# Swaps in a nanobody against a chlamydial HPr protein

The target was an HPr family phosphocarrier protein from Chlamydiia: MEEKVEANVKVKNKLGLHVRPATQIARILQKRKAKVTLTYKGQSVNARSIMSIMILAAPKNAQLKIEVEGRDASATLKDILSAFHQKFGEDG

The starting binder was this nanobody (VHH), numbered sequentially along the chain: EVQLVESGGGLVQAGGSLRLSCAASGSSISGYNVGWYRQAPGKQRVVVASIWLVGAIVYSNSVKGRFTISRDNAKNTVYLQMNSLKPEDTAVYYCWLQRVLGRDYWGQGTQVTVSS

The two are predicted to dock like this:
Amino acid sequence: MEEKVEANVKVKNKLGLHVRPATQIARILQKRKAKVTLTYKGQSVNARSIMSIMILAAPKNAQLKIEVEGRDASATLKDILSAFHQKFGEDG
Amino acid sequence: EVQLVESGGGLVQAGGSLRLSCAASGSSISGYNVGWYRQAPGKQRVVVASIWLVGAIVYSNSVKGRFTISRDNAKNTVYLQMNSLKPEDTAVYYCWLQRVLGRDYWGQGTQVTVSS
Repeated sequence: MEEKVEANVKVKNKLGLHVRPATQIARILQKRKAKVTLTYKGQSVNARSIMSIMILAAPKNAQLKIEVEGRDASATLKDILSAFHQKFGEDG
Repeated sequence: EVQLVESGGGLVQAGGSLRLSCAASGSSISGYNVGWYRQAPGKQRVVVASIWLVGAIVYSNSVKGRFTISRDNAKNTVYLQMNSLKPEDTAVYYCWLQRVLGRDYWGQGTQVTVSS
């Protein structure tokens, strides 16, 4: 049975969703099977693609929607939110 | 050590409401991500709603618009207001706390049964 969960999150790291946070998101998802979509200002992208995340050009304080669907959706969303919480290991 | 005690579960008819409470002891909840998970028979434990310290609020799509999570740091308590209950909401509901970079803490669970 597939689960669908969603959250809104604010980008807290100073440089926004540049290549390093995008790479960290892609790495988290390598261990997961759920489908993950990020939406910013009405543009939705596949979070498994580093290039797609970077196209969002989401700066600090951007409000994003995260949608996660799959059998591991709860665990997957938890991992992603933890990365946002830790500011991807960067300064805020 | 954090201990969590859920209350407020029970039997309710479809369309009804319940309010779950999770009283924490041993530490202040103000430093934790907080939430509610549920587990139906034969299913895995899945998130219902959670509040993260970074301001993110999570809802399962199946409960969005019907359930509201809240926290009261002064009372060291997490709540789940459950409206418009459906039989598919029948599950054991678990309180969840997680410190950043830390372990998960779980309550023992409270049964919610929604009759049609």

All structures and changes in binding described here came from computation, and none was checked by experiment.

1. The first variant carried W52Y in the binder's CDR2 and scored below the starting design, which remained the parent sequence. The tryptophan had lain across K78, L81 and S82 on a helical face of the target, whereas tyrosine reached only K78 and L81. Elsewhere, binder V54 picked up target V9 and F84, and binder A56 met target L81, but framework V47 lost its contact with target V5 and its backbone hydrogen bond to target S74. The smaller ring probably covered less of the helix and let the binder settle differently.

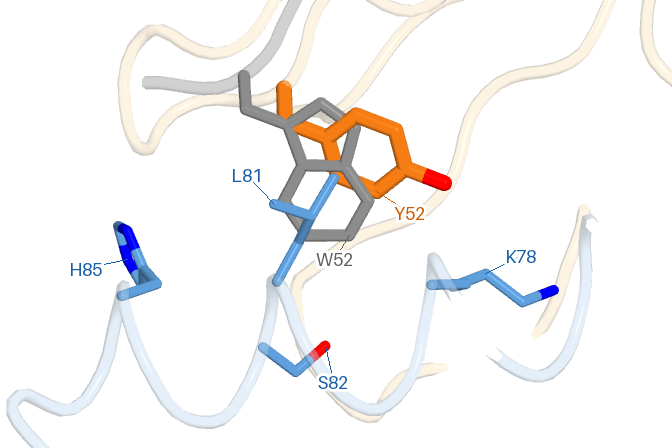
W52Y beside target K78, L81, S82 and H85, with the old side chain in gray, the new one in orange and the target's residues in blue. Dashes in these pictures mark polar contacts in a single prediction; some don't hold up in repeat predictions, and the text doesn't count them.

2. L53V, at the next CDR2 position, scored about level with the parent sequence and was not kept. Leucine and valine each touched target H85 and nothing else. Shortening one aliphatic side chain to another apparently made little difference to that contact.

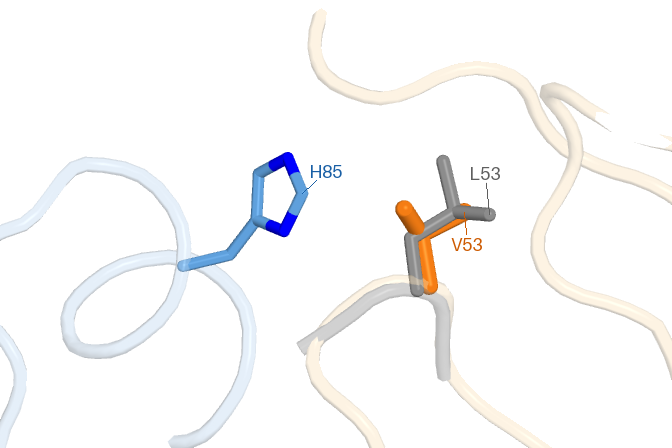
The L53V swap next to target H85.

3. The calculation favored the pairing of V58A in CDR2 with D104E in CDR3, and both swaps were carried forward. Valine had touched A7 on the target's strand and L77 on its helix; alanine kept only A7, while nearby binder A56 gained a contact with target L81. Glutamate preserved the salt bridge that aspartate had made with target K78. A smaller residue at 58 may have let CDR2 sit closer, or the longer acid may have reached the lysine more comfortably, but neither swap was tested alone.

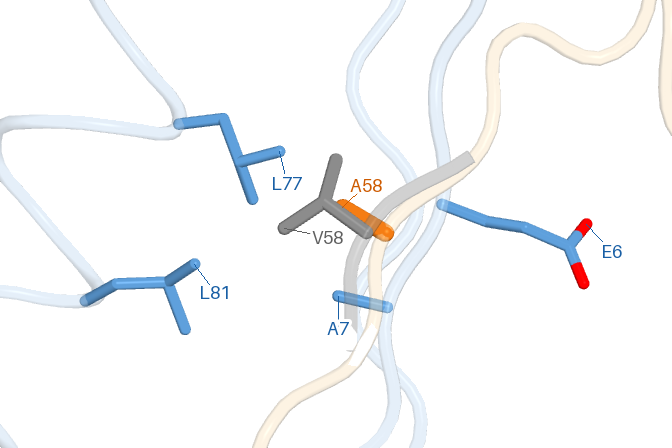
V58A among target E6, A7, L77 and L81.

4. With V54L in CDR2, the variant scored above the parent sequence and replaced it. Leucine lay against the same target residues as valine had, K12 in a loop and H85 in the helix. Binder A56 lost its contact with target L81, but binder I57 gained a hydrogen bond between its backbone and that of target N8. That extended the main-chain pairing already running from binder N61 and Y59 to target K4 and E6. Leucine's extra reach may have allowed CDR2 to hold its helix contact while lining up better with the strand.

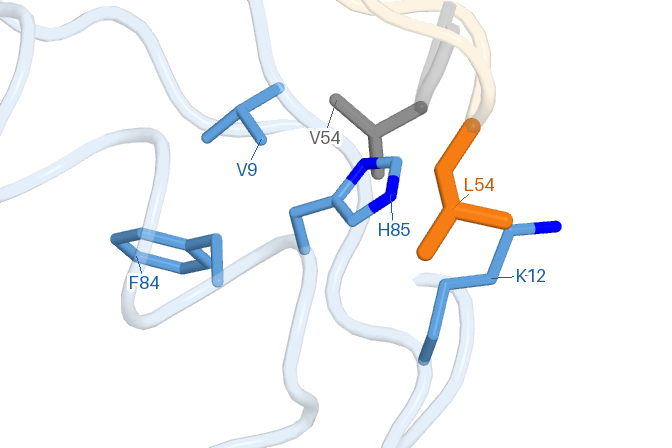
V54L with target V9, K12, F84 and H85.

5. W52Y was tried again on the updated parent sequence and scored far below it. Of the tryptophan's three target partners, K78, L81 and S82, tyrosine now retained only L81. Both tests suggested that an aromatic ring was not enough here, and that the breadth of the indole was needed to span neighboring turns of the helix. Tryptophan stayed.

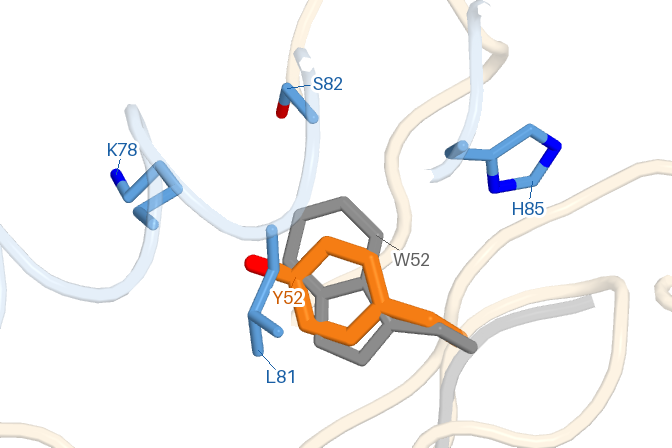
W52Y against target K78, L81, S82 and H85.

6. The CDR2 swap A58L was strongly disfavored by the calculation and was dropped. Alanine had rested its methyl group against target A7, between two binder residues whose backbones bonded to the target's strand. The leucine variant could not be placed reliably on the target, so its contacts were unknown. A likely explanation was that the larger side chain crowded a spot where the two main chains had to lie close.

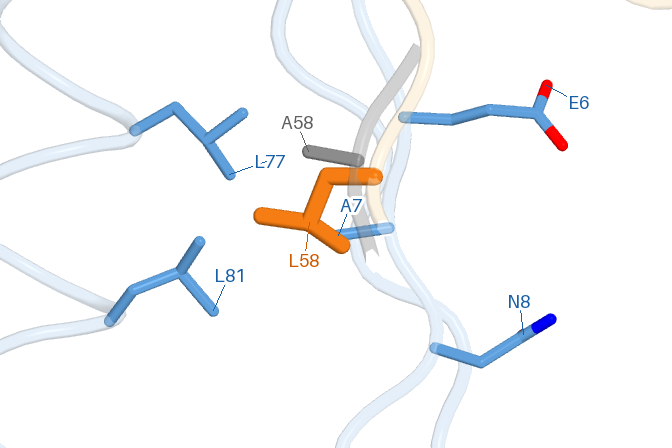
A58L laid onto the parent sequence's pose, with target E6, A7, N8, L77 and L81.

7. In CDR3, V100T scored above the parent sequence and was adopted. Valine had touched target H85 and Q86. Threonine kept both, added target S82 and formed a hydrogen bond to H85, while the backbone of binder I57 gained a further hydrogen bond to target N8. Threonine has nearly the shape of valine, with a hydroxyl in place of one methyl, so it plausibly suited this polar patch of helix without needing more room.

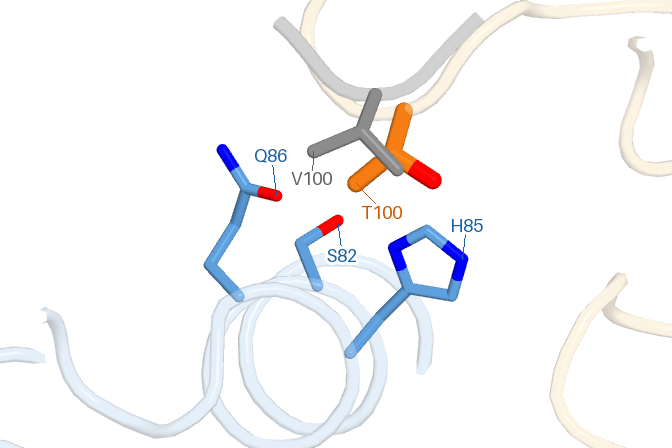
V100T alongside target S82, H85 and Q86.

8. The calculation disfavored L54W in CDR2, and leucine was retained. Tryptophan met target K12 and H85, just as leucine had, so the contacts did not explain the difference. Possibly the rigid indole fitted less easily between those side chains while finding no new partner to compensate.

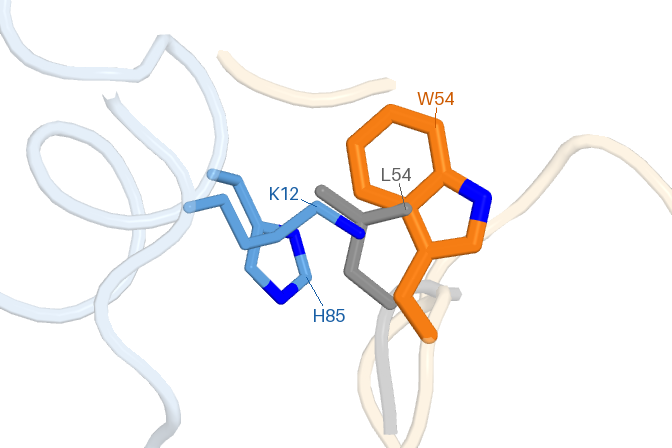
L54W with target K12 and H85.

9. I57G, also in CDR2, scored far below the parent sequence and was discarded. Isoleucine had made its hydrogen bonds to target N8 through the backbone, which glycine could in principle also do, yet the variant gave no dependable model of the complex. Beta-branched residues tend to hold a chain extended, whereas glycine leaves it very flexible. Removing the side chain may therefore have loosened the segment that paired with the target's strand.

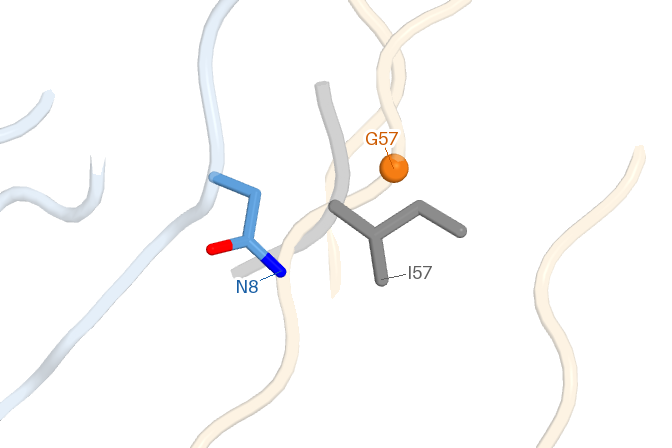
The I57G swap near target N8.

10. A58F and Y59D, made together in CDR2, were heavily disfavored, and neither was kept. In the parent sequence, A58 touched target A7 and Y59 shared a main-chain hydrogen bond with target E6; the variant's position on the target was uncertain. Phenylalanine could have caused the crowding suspected for leucine at 58. Aspartate, a poor strand former, could also have disturbed the pairing while bringing negative charge near target E6. The two effects could not be separated.

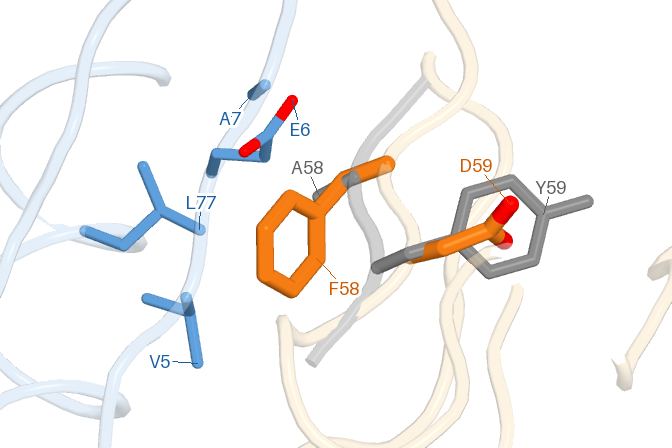
A58F and Y59D superimposed on the parent sequence's pose, with target V5, E6, A7 and L77.

11. The variant with L53H in CDR2 was favored by the calculation and became the parent sequence. Leucine had by now only grazed target H85, and histidine made fuller contact with it. Binder W52 also reached H85, and the backbone of binder L54 formed a hydrogen bond to it. In exchange, binder T100 lost both its contact and its hydrogen bond with H85, and binder I57 lost its additional bond to target N8. In effect, the target's histidine passed from CDR3 to CDR2. A flat, polar ring may have accommodated it in a way that neither leucine nor valine could.

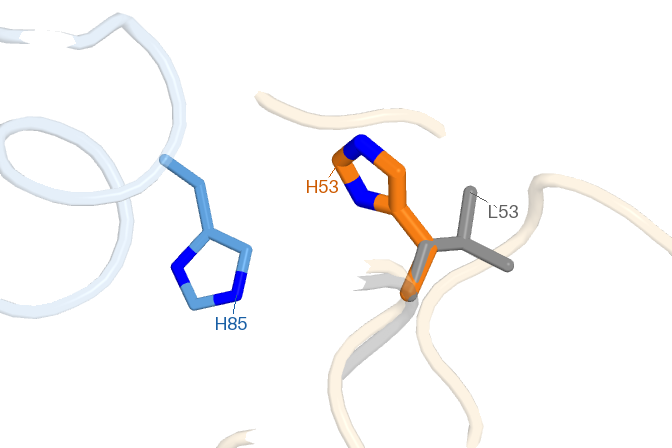
L53H beside target H85.

12. A56K in CDR2 scored far below the new parent sequence and was set aside. Alanine had sat against V9 on the target's strand, and no trustworthy arrangement emerged for the lysine variant. A long, charged side chain was probably hard to fit against that nonpolar residue, so close to the paired backbones.

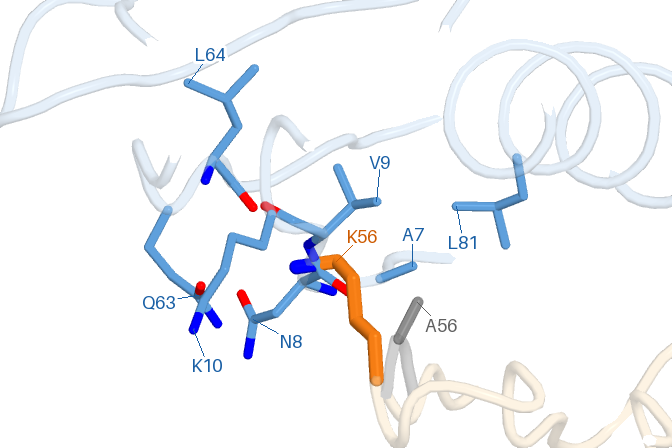
A56K laid onto the parent sequence's pose, with target A7, N8, V9, K10, Q63, L64 and L81.

13. At the same binder position, A56G was strongly disfavored, leaving the parent sequence unchanged. The model could not settle how this variant sat on the target. Crowding could not be the cause, since glycine removed the very methyl group that had touched target V9. Loss of that small hydrophobic contact, added flexibility, or both may have been responsible.

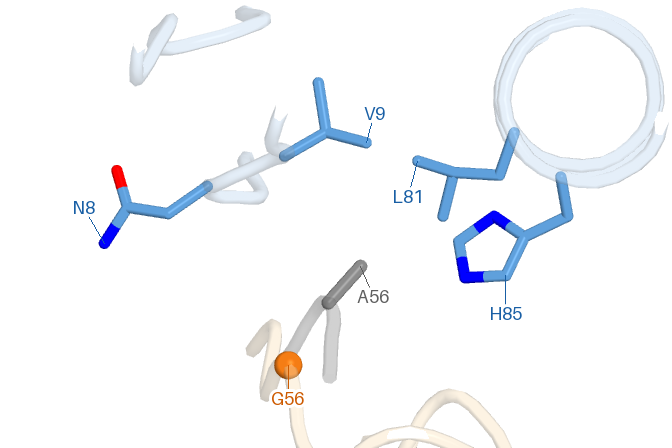
A56G superimposed on the parent sequence's pose, near target N8, V9, L81 and H85.

14. The A56N variant scored far below the parent sequence, so alanine stayed. Again there was no reliable complex to inspect. Asparagine is much shorter than lysine, but its amide needs hydrogen-bond partners that the side chain of target V9 cannot offer. Taken together, the swaps at binder position 56 pointed to a snug, nonpolar site about the size of a methyl group.

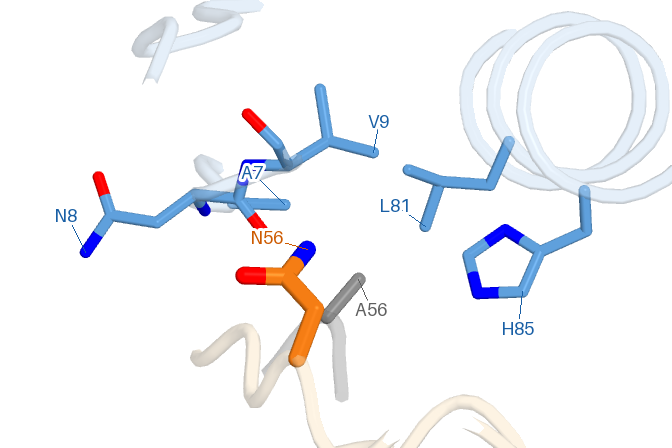
A56N placed on the parent sequence's pose, among target A7, N8, V9, L81 and H85.

15. L54V restored the starting residue at this CDR2 position, and the calculation strongly disfavored it. Leucine, which was kept, had contacted target K12 and H85 and bonded to H85 through its backbone. The valine variant had no well-defined placement, although valine had been tolerated in the early designs. The arrangement around H85 may have come to depend on leucine's length, or on the backbone freedom of a residue without a beta branch.

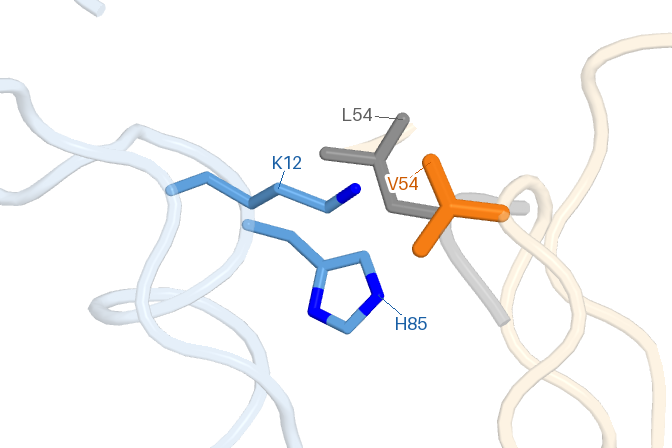
L54V laid onto the parent sequence's pose, with target K12 and H85.

16. A variant combining W52Y in CDR2 with T100V in CDR3 scored far below the parent sequence and was not carried forward. Tryptophan had covered target K78, L81, S82 and H85, and threonine had touched target S82 and Q86. The new complex was too uncertain for contacts to be read. Earlier single swaps had favored tryptophan over tyrosine and threonine over valine, so both changes may have contributed, in unknown shares.

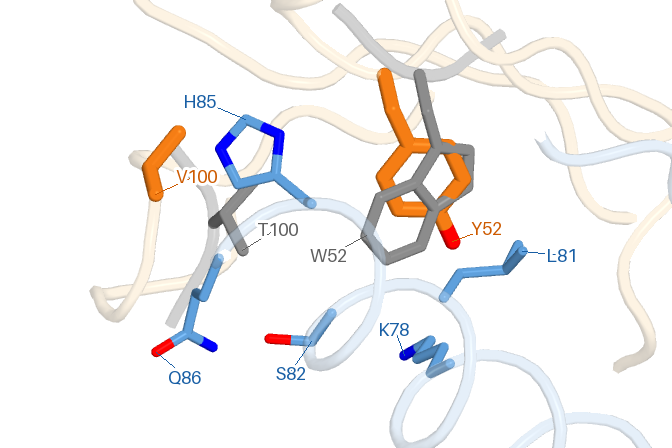
W52Y and T100V with target K78, L81, S82, H85 and Q86.

17. I57L in CDR2 scored roughly the same as the parent sequence, which kept its isoleucine. Leucine preserved the main-chain pairing with target N8 and added another hydrogen bond from its backbone to that residue, with no evident benefit. Set beside the glycine result, this suggested that position 57 needed a side chain to support the backbone, but that beta branching itself was not required.

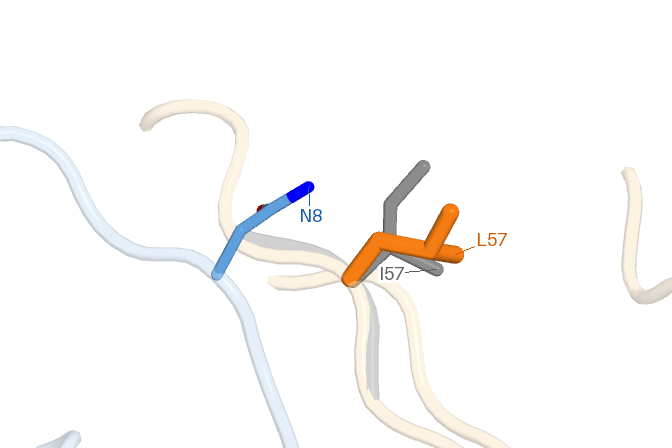
The I57L swap next to target N8.

The best design overall was variant 11, which carried L53H, V54L, V58A, V100T and D104E. It scored far above the starting design, and its interface was predicted with confidence.

Its sequence was: EVQLVESGGGLVQAGGSLRLSCAASGSSISGYNVGWYRQAPGKQRVVVASIWHLGAIAYSNSVKGRFTISRDNAKNTVYLQMNSLKPEDTAVYYCWLQRTLGREYWGQGTQVTVSS

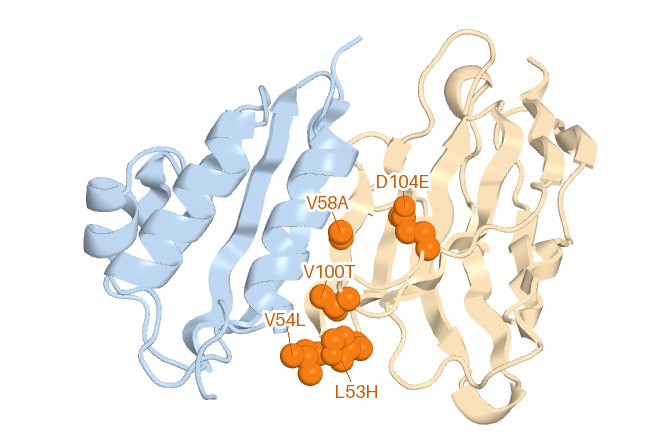
The whole final complex, with the target in pale blue, the binder in pale orange and the side chains that differ from the start as orange spheres.

The predictions favored a binder that paired its backbone with the target's strand while covering the adjacent helix with side chains. Along the strand, binder I57, Y59 and N61 made main-chain hydrogen bonds to target N8, E6 and K4. Alanine was preferred at binder position 56, facing target V9, and a small residue at 58, facing target A7, while either isoleucine or leucine served at 57. The framework contributed too, although no swap tested it: binder K64 formed a salt bridge with target E6, and binder Q44, V46 and V47 met target R71, E3, V5 and S74.

On the helix, the calculation favored a broad tryptophan at binder position 52, histidine at 53 and a medium-sized leucine at 54, all gathered around target H85. In CDR3, threonine was preferred to valine at 100, beside the polar target residues S82 and Q86, which binder L101 also touched. Target K78 was held by binder W96 and an acid at 104, though glutamate's advantage over aspartate was never isolated.

The changes to avoid, by these predictions, were tyrosine at binder position 52, valine or tryptophan at 54, glycine at 56 or 57, larger polar or charged residues at 56, and bulk at 58, whether as leucine alone or as phenylalanine alongside Y59D. Predicted binding was best with small side chains where the backbones met and fuller, well-fitted ones over the helix.